Side-chain replacements in a minibinder against an MvaT DNA-binding domain-containing protein

The starting design was a 67-residue minibinder whose two helices lay along a helical stretch of its target, an MvaT DNA-binding domain-containing protein from Pseudomonadaceae. All structures and binding outcomes described here came from computation, not measurement.

Target sequence: MSRLAEYRKLEQQLASQMAELESMKNDSGLQKEIEFETKLRKLLSEYGRSLPDVISLLDPQAGRRKGKGVEPARATRRPREVKVYKHPETGETVETKGGNHRLLKQWKQKHGADKVETWRTK

Starting binder sequence: GASRAELLRQLEELQRQISDLLARVKEEIKSGDGDDDDRDEIERLFEEHAKLMEKFSRVVEALRKRA

Folding the sequences together gives this model.
């Protein structure tokens, strides 16, 4: 008896959640944002374009703001991984491409490699 | 950073999981004869439902914050 009453309470909560989710799905502002993002990603994929390509085409002045002179063309085919670790107690951060970093090695010795891996932010 | 589309998909999946869980609760109530195993299973399902509801609320909050 009380279990059936409890089940019916949860059933009413589900119906309320379904109504809320349906309201969000019918929110025209949210749907327009989702539609725009989806169509934009599809268009860029179809033409092999990226966000910087679009910016260069539509807003030539944005190239000046990006610090022209800039980034030398990076070899993006084989970038070294950049790993960023943050110590939760001291707030110290380690940014390393190879993992042979003295401070990171000390952390692994003190806390264990498994725990230090959980501190990775990137 | 999950996108709004991804957060909405997460809500739809959570809704499906909650709906399936309630169907299981309904079946356990209908088919159980009140022994200790049936009671423990129904209580486990209620606990799982509470966890899913909490997760659902967190995703809704994240979606509204981006809007």
């Amino acid at each position: 008896m009380s279990r059936l009453a409890e089940y019916r309470k949860l059933e009413q909560q589900l119906a309320s959640q379904m109504a809320e989710l349906e309201s969000m799905k019918n929110d025209s502002g949210l749907q327009k944002e989702i539609e725009f993002e989806t169509k934009l990603r599809k268009l860029l994929s179809e033409y092999g374009r990226s966000l910087p390509d679009v910016i260069s085409l539509l807003d030539p002045q944005a190239g000046r703001r990006k610090g022209k002179g800039v980034e030398p063309a990076r070899a993006t085919r084989r970038p070294r991984e950049v790993k960023v670790y943050k110590h939760p107690e001291t707030g110290e951060t380690v940014e390393t491409k190879g993992g042979n970093h003295r401070l990171l090695k000390q952390w692994k010795q003190k806390h264990g490699a498994d725990k230090v891996e959980t501190w990775r932010t990137k | 950073g999950a996108s709004r589309a991804e957060l909405l998909r997460q809500l739809e999946e959570l809704q499906r999981q909650i709906s399936d869980l309630l169907a299981r609760v309904k079946e356990e109530i209908k088919s159980g004869d009140g022994d200790d195993d049936d009671r423990d299973e129904i209580e486990r399902l209620f606990e799982e439902h509470a966890k899913l509801m909490e997760k659902f609320s967190r995703v809704v909050e994240a979606l509204r914050k981006r809007a």

The binder's first helix ran from the target's Ile34 past Leu21 and Leu14 to Tyr7, and its second returned from the target's Arg3 past Leu10 and Gln17 to Met24. Salt bridges joined the binder's Arg4, Glu12 and Arg64 to the target's Glu33, Lys25 and Glu20, respectively. Each mutant was compared with the parent sequence, meaning the best design at that point.

The replacement Phe46→Tyr, in the second helix, left predicted affinity about the same. Tyrosine met the target's Glu6 and Leu10 as phenylalanine had, so its hydroxyl apparently added little. Some first-helix contacts with the target's Tyr7, Leu30 and Ile34 lapsed, and the parent sequence was kept.

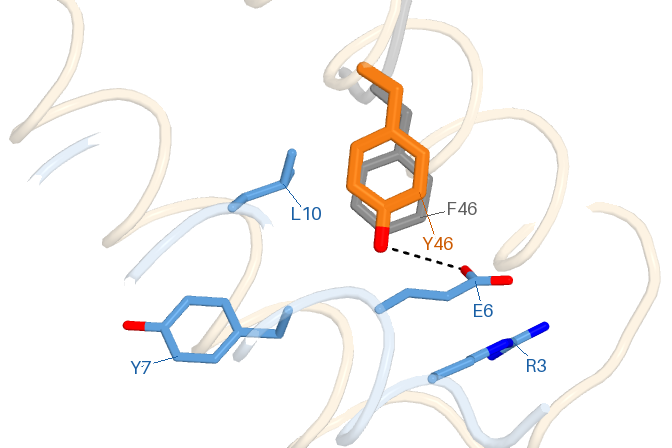
Phe46→Tyr near the target's Arg3, Glu6, Tyr7 and Leu10, with the old side chain in gray, the new one in orange and target residues in blue. Each close-up shows one of several predicted models, with close polar atoms joined by dashes; the text goes by what most predictions agree on, which may be fewer bonds.

A mutant combining Leu11→Asp and Met53→Phe was predicted to bind more weakly and was dropped. In the parent sequence, Leu11 of the first helix touched the target's Leu21, and Met53 of the second lay against the target's Gln13 and Gln17. The mutant could not be placed reliably. A carboxylate facing leucine would plausibly be costly, but the two effects were not separated.

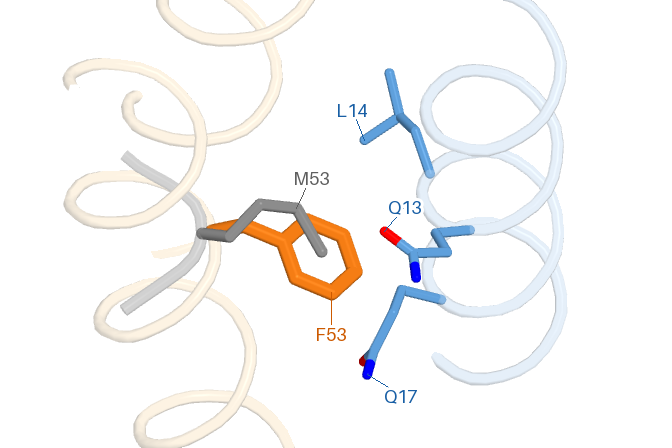
Met53→Phe with the target's Gln13, Leu14 and Gln17.

Arg64→Leu, late in the second helix, ranked worse and was also discarded. Arginine had formed a salt bridge with the target's Glu20, which leucine cannot do. The mutant's position on the target was uncertain, so loss of that charge pair was a likely explanation only by inference.

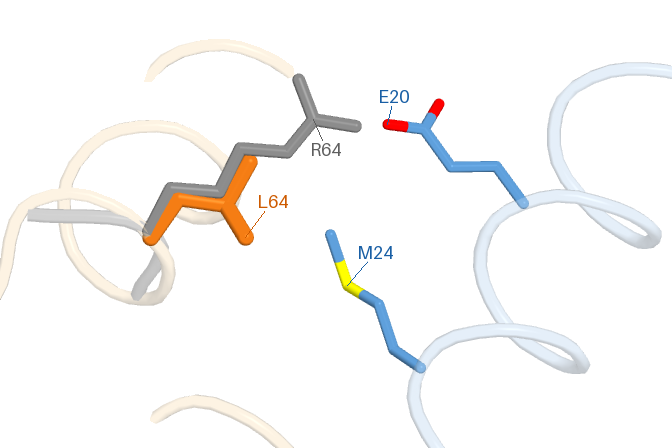
Arg64→Leu with the target's Glu20 and Met24, the mutant superimposed on the parent sequence's pose.

With Met53→Gln, predicted binding was essentially unchanged. Where methionine had rested against the target's Gln13 and Gln17, glutamine hydrogen-bonded to both. Amides pair well with one another, but the new bonds may only have offset the lost packing. The parent sequence stood.

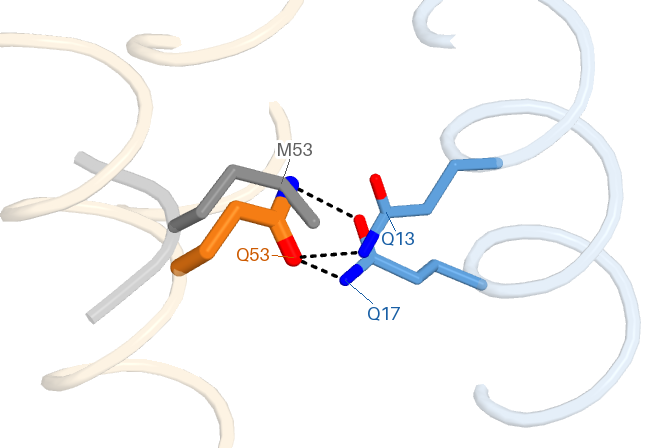
Met53→Gln beside the target's Gln13 and Gln17.

Leu11→Tyr together with Arg39→His was expected to hurt binding and was not retained. The pair altered both the contact with the target's Leu21 and a second-helix arginine that sat near the like-charged target Arg3. No dependable binding arrangement emerged. Both mutants lacking Leu11 had fared poorly, suggesting that leucine fitted this spot well, although each carried another replacement.

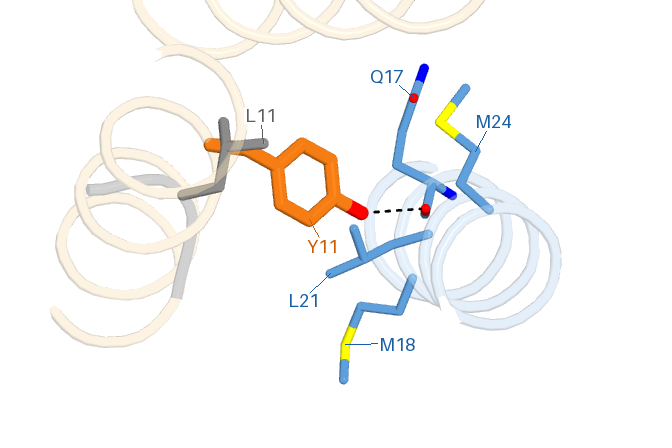
Leu11→Tyr among the target's Gln17, Met18, Leu21 and Met24.

Glu27→Arg made no appreciable difference to the ranking and was set aside. Neither side chain at this first-helix position kept a consistent contact with the target, which probably explained why a charge reversal was tolerated. The binder's Arg4 and Ala5 lost touch with the target's Leu30 and Ile34, respectively, at no evident cost.

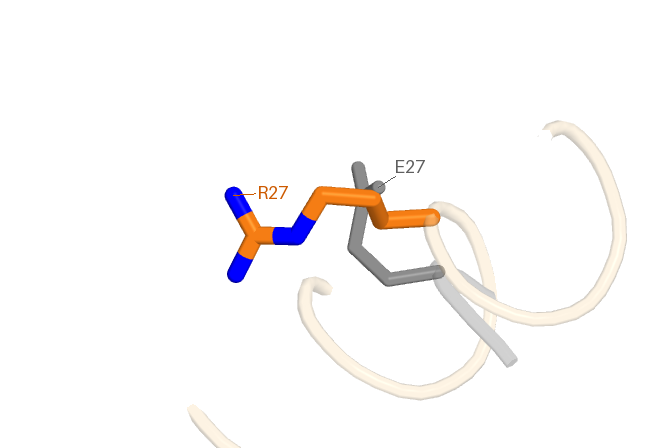
Glu27→Arg, with no target residue near enough to be drawn.

The triple mutant Gln15→Phe, Arg39→Trp and Phe46→Tyr ranked level with the parent sequence. In the first helix, Gln15 had touched the target's Met18 and Leu21, and phenylalanine also reached its Leu14 and Gln17. Trp39 lay against the target's Arg3 in place of a like charge, while Tyr46 kept the old contacts. The broader interface brought no net predicted gain, and none of these replacements was adopted.

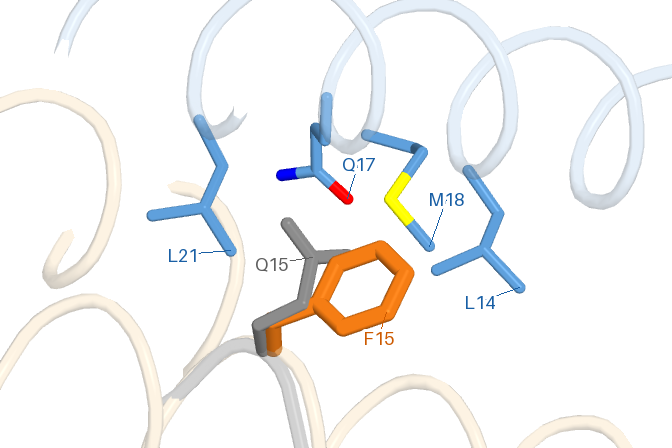
Gln15→Phe with the target's Leu14, Gln17, Met18 and Leu21.

When Phe56→Tyr and Leu63→Phe were made together in the second helix, predicted affinity rose. Tyr56 rested on the target's Gln17, as phenylalanine had. Phe63 kept leucine's contact with the target's Met24 and extended to its Leu30, although the binder's Val60 drew back from that methionine. Wider coverage of a nonpolar patch may have helped, but neither replacement was tested alone. This mutant became the parent sequence.

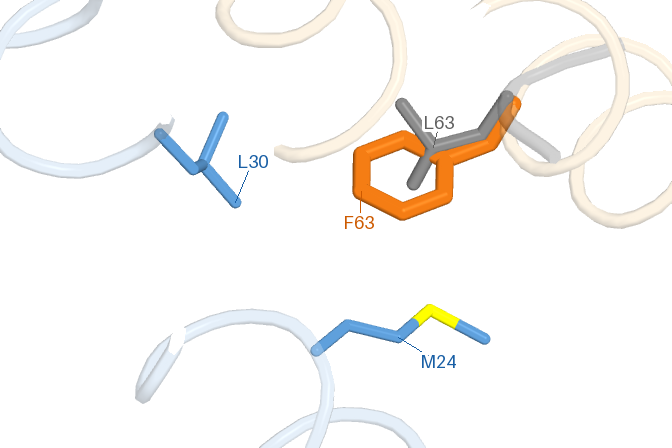
Leu63→Phe with the target's Met24 and Leu30, the earlier binder superimposed on the mutant's pose.

Phe46→Met was predicted to bind about as tightly as this parent sequence, which stayed in place. Methionine preserved the contacts with the target's Glu6 and Leu10, while the binder's Leu22 slipped off the target's Tyr7. Position 46 thus seemed to accept a large, mostly nonpolar side chain with or without a ring.

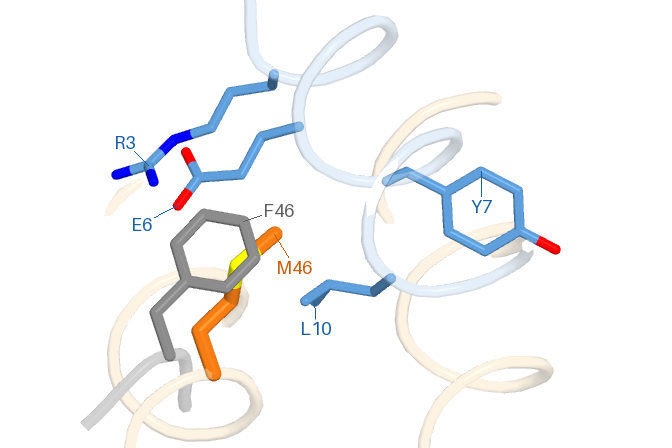
Phe46→Met near the target's Arg3, Glu6, Tyr7 and Leu10.

The replacement Arg58→Lys was expected neither to help nor to hurt, and was not kept. It conserved the positive charge at a second-helix position that had no lasting contact with the target before or after. Elsewhere, the binder's Gln15 parted from the target's Leu21.

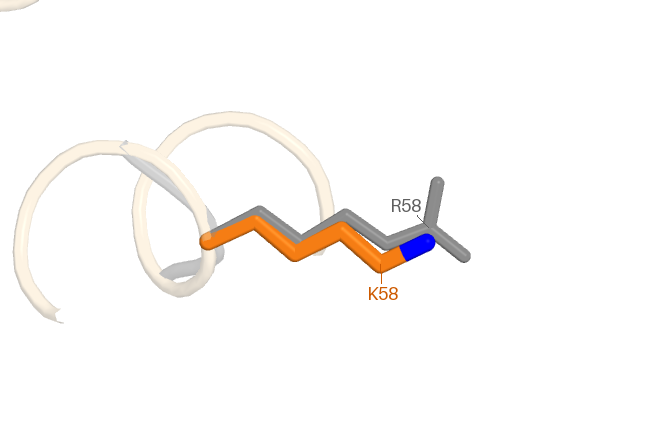
Arg58→Lys, with the earlier binder superimposed on the mutant's pose and no target residue within drawing range.

For Lys65→Met, near the end of the second helix, the ranking held steady and the parent sequence was retained. Neither residue engaged the target consistently, so the added hydrophobic surface presumably had nothing to bury itself against.

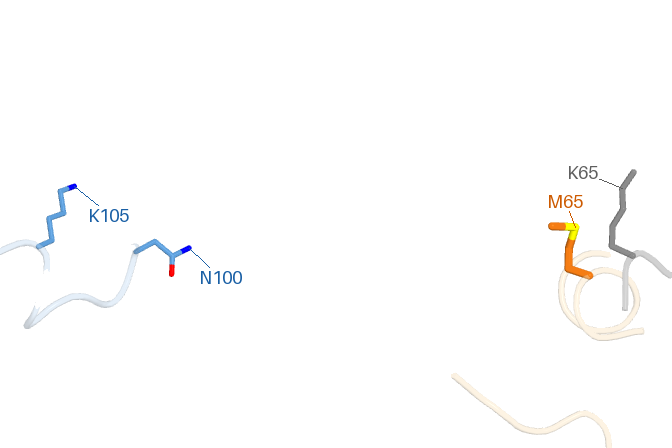
Lys65→Met with the target's Asn100 and Lys105.

Val60→Met was predicted to stabilize the complex. In the parent sequence, the short valine in the second helix only grazed the target's Met24, whereas methionine settled against it. The longer, flexible side chain probably closed a gap in the nonpolar patch shared with the binder's Phe63. The replacement was carried forward.

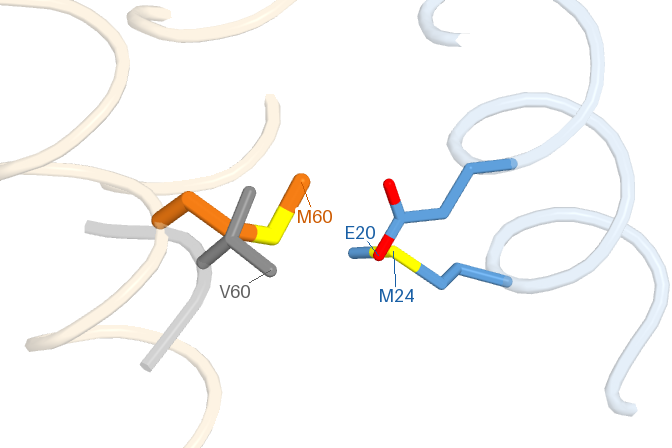
Val60→Met beside the target's Glu20 and Met24.

The mutant carrying Arg4→Leu, at the start of the first helix, was predicted to bind more tightly. Arginine had touched the target's Leu30 and formed a salt bridge with its Glu33. Leucine instead nestled against the target's Glu33, Ile34 and Glu37, with a backbone hydrogen bond to Glu37. The binder's Ser3 exchanged a hydrogen bond to that glutamate for contact with the target's Arg41, and Ala5 left the target's Ile34. Farther along, the binder's Gln15 gained a hydrogen bond to the backbone of the target's Gln17. Nonpolar packing and this resettling apparently outweighed the lost salt bridge, and the mutant became the parent sequence.

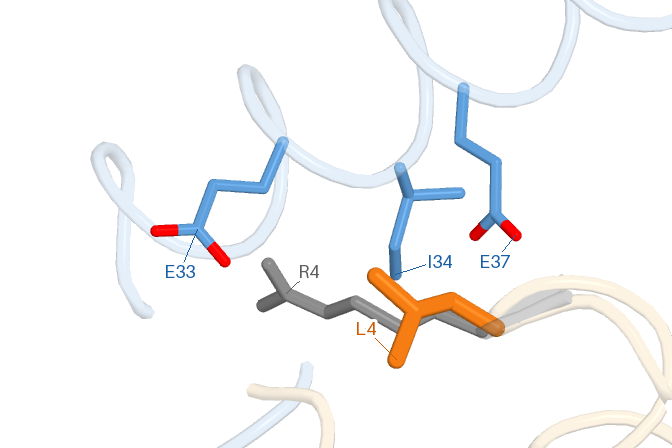
Arg4→Leu with the target's Glu33, Ile34 and Glu37, the earlier binder superimposed on the mutant's pose.

With Gly1→Glu and Leu22→Phe combined, predicted affinity fell. The terminal glycine had made a backbone hydrogen bond to the target's Arg41, which glutamate scarcely reached despite its opposite charge. Phe22, in the first helix, kept leucine's contacts with the target's Tyr7, Leu10 and Leu14 and added Glu11. The binder's Tyr56 and Met60 gained contact with the target's Glu20, but Leu8 came away from the target's Leu21 and Lys25, and Gln15 lost its hydrogen bond. The larger ring may have shifted the helix, though either replacement could have been responsible. Both were discarded.

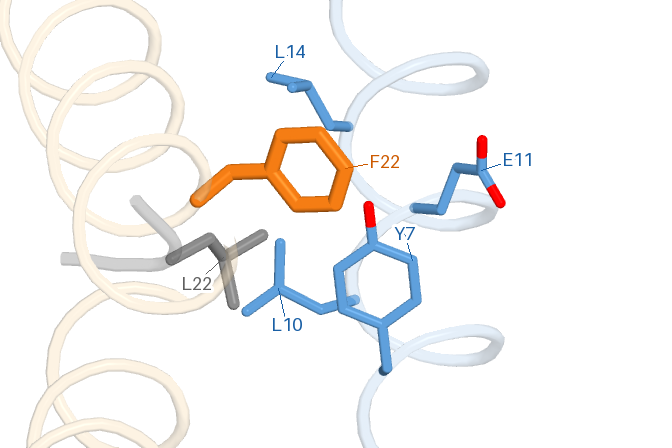
Leu22→Phe among the target's Tyr7, Leu10, Glu11 and Leu14.

Gln15→Leu ranked about the same as the parent sequence, which was kept. Leucine gave up the hydrogen bond to the backbone of the target's Gln17 but covered its Leu14, Gln17, Met18 and Leu21. The binder's Glu12 also closed in on the target's Leu21 and Lys25. The extra packing may have roughly balanced the lost bond.

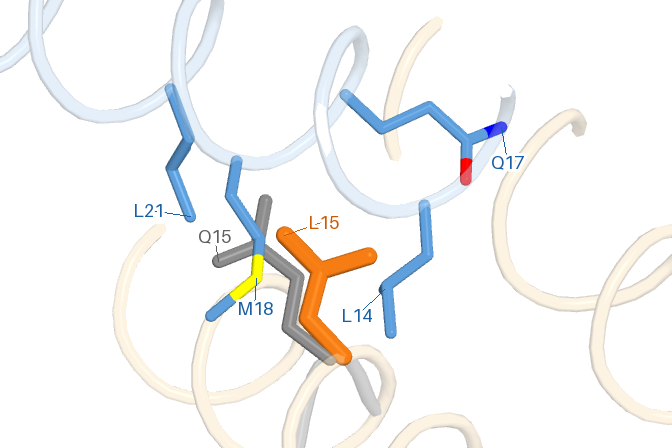
Gln15→Leu with the target's Leu14, Gln17, Met18 and Leu21, the earlier binder superimposed on the mutant's pose.

Ile42→Gly had little effect on the predicted stability of the complex and was not adopted. Isoleucine had leaned on the target's Arg3 from the second helix, and glycine hardly reached it. That peripheral contact therefore seemed to contribute little.

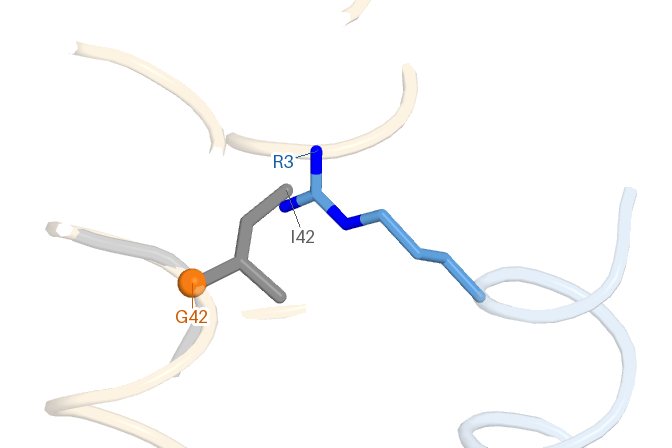
Ile42→Gly near the target's Arg3, the earlier binder superimposed on the mutant's pose.

The combination of Gln15→Leu, Arg39→Asp and Met53→Gln ranked better and was retained. Leu15 again traded a hydrogen bond for broader packing, and Gln53 hydrogen-bonded to the target's Gln13 and Gln17, where methionine had by then touched only Gln17. Asp39 formed a salt bridge with the target's Arg3, which arginine had merely brushed. The binder's Phe63 also reached the target's Ile34, while its Leu4 left the target's Glu33. Since the replacements at 15 and 53 had each been neutral alone, the latter in an earlier parent sequence, the new charge pair was a plausible contributor. It was never isolated, however, and the three may have acted jointly.

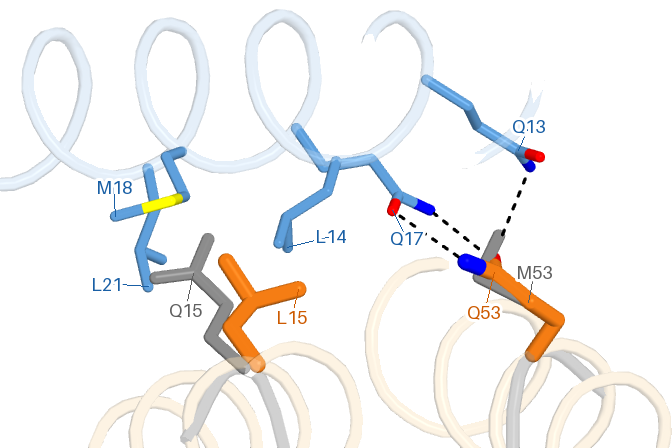
Gln15→Leu and Met53→Gln with the target's Gln13, Leu14, Gln17, Met18 and Leu21.

This mutant was the best design overall and ranked far better than the starting one, with a confidently predicted interface. It carried Arg4→Leu, Gln15→Leu, Arg39→Asp, Met53→Gln, Phe56→Tyr, Val60→Met and Leu63→Phe.

Final binder sequence: GASLAELLRQLEELLRQISDLLARVKEEIKSGDGDDDDDDEIERLFEEHAKLQEKYSRVMEAFRKRA

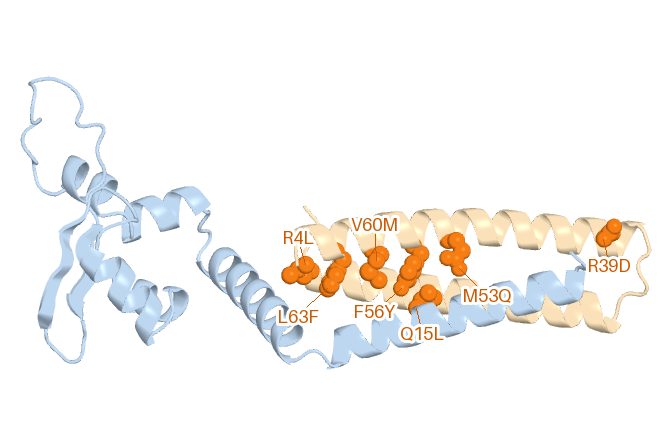
The whole final complex, with the target in pale blue, the binder in pale orange and side chains that differ from the starting design as orange spheres.

The predictions favored a binder that covered the target's nonpolar stripe, from Tyr7 through Leu10, Leu14, Leu21 and Met24 to Leu30 and Ile34. The clearest preferences were for leucine at binder position 4, against the target's Ile34, and methionine at 60, long enough to reach its Met24. Phenylalanine at 63, introduced with tyrosine at 56, extended that patch, while leucines at 8, 11, 15 and 22 lined the first helix. Around the stripe, the best design matched the target's polar groups: the binder's Arg64, Glu12 and Asp39 paired with the target's Glu20, Lys25 and Arg3, and its Gln53 with the target's Gln13 and Gln17.

The predictions disfavored leucine in place of the binder's Arg64. They also cautioned against aspartate or tyrosine at 11, phenylalanine at 22 or 53, histidine at 39 and glutamate at 1, although these appeared only in double mutants. Binder position 46 accepted several large side chains, and the replacements tried at 27, 42, 58 and 65 offered no predicted gain.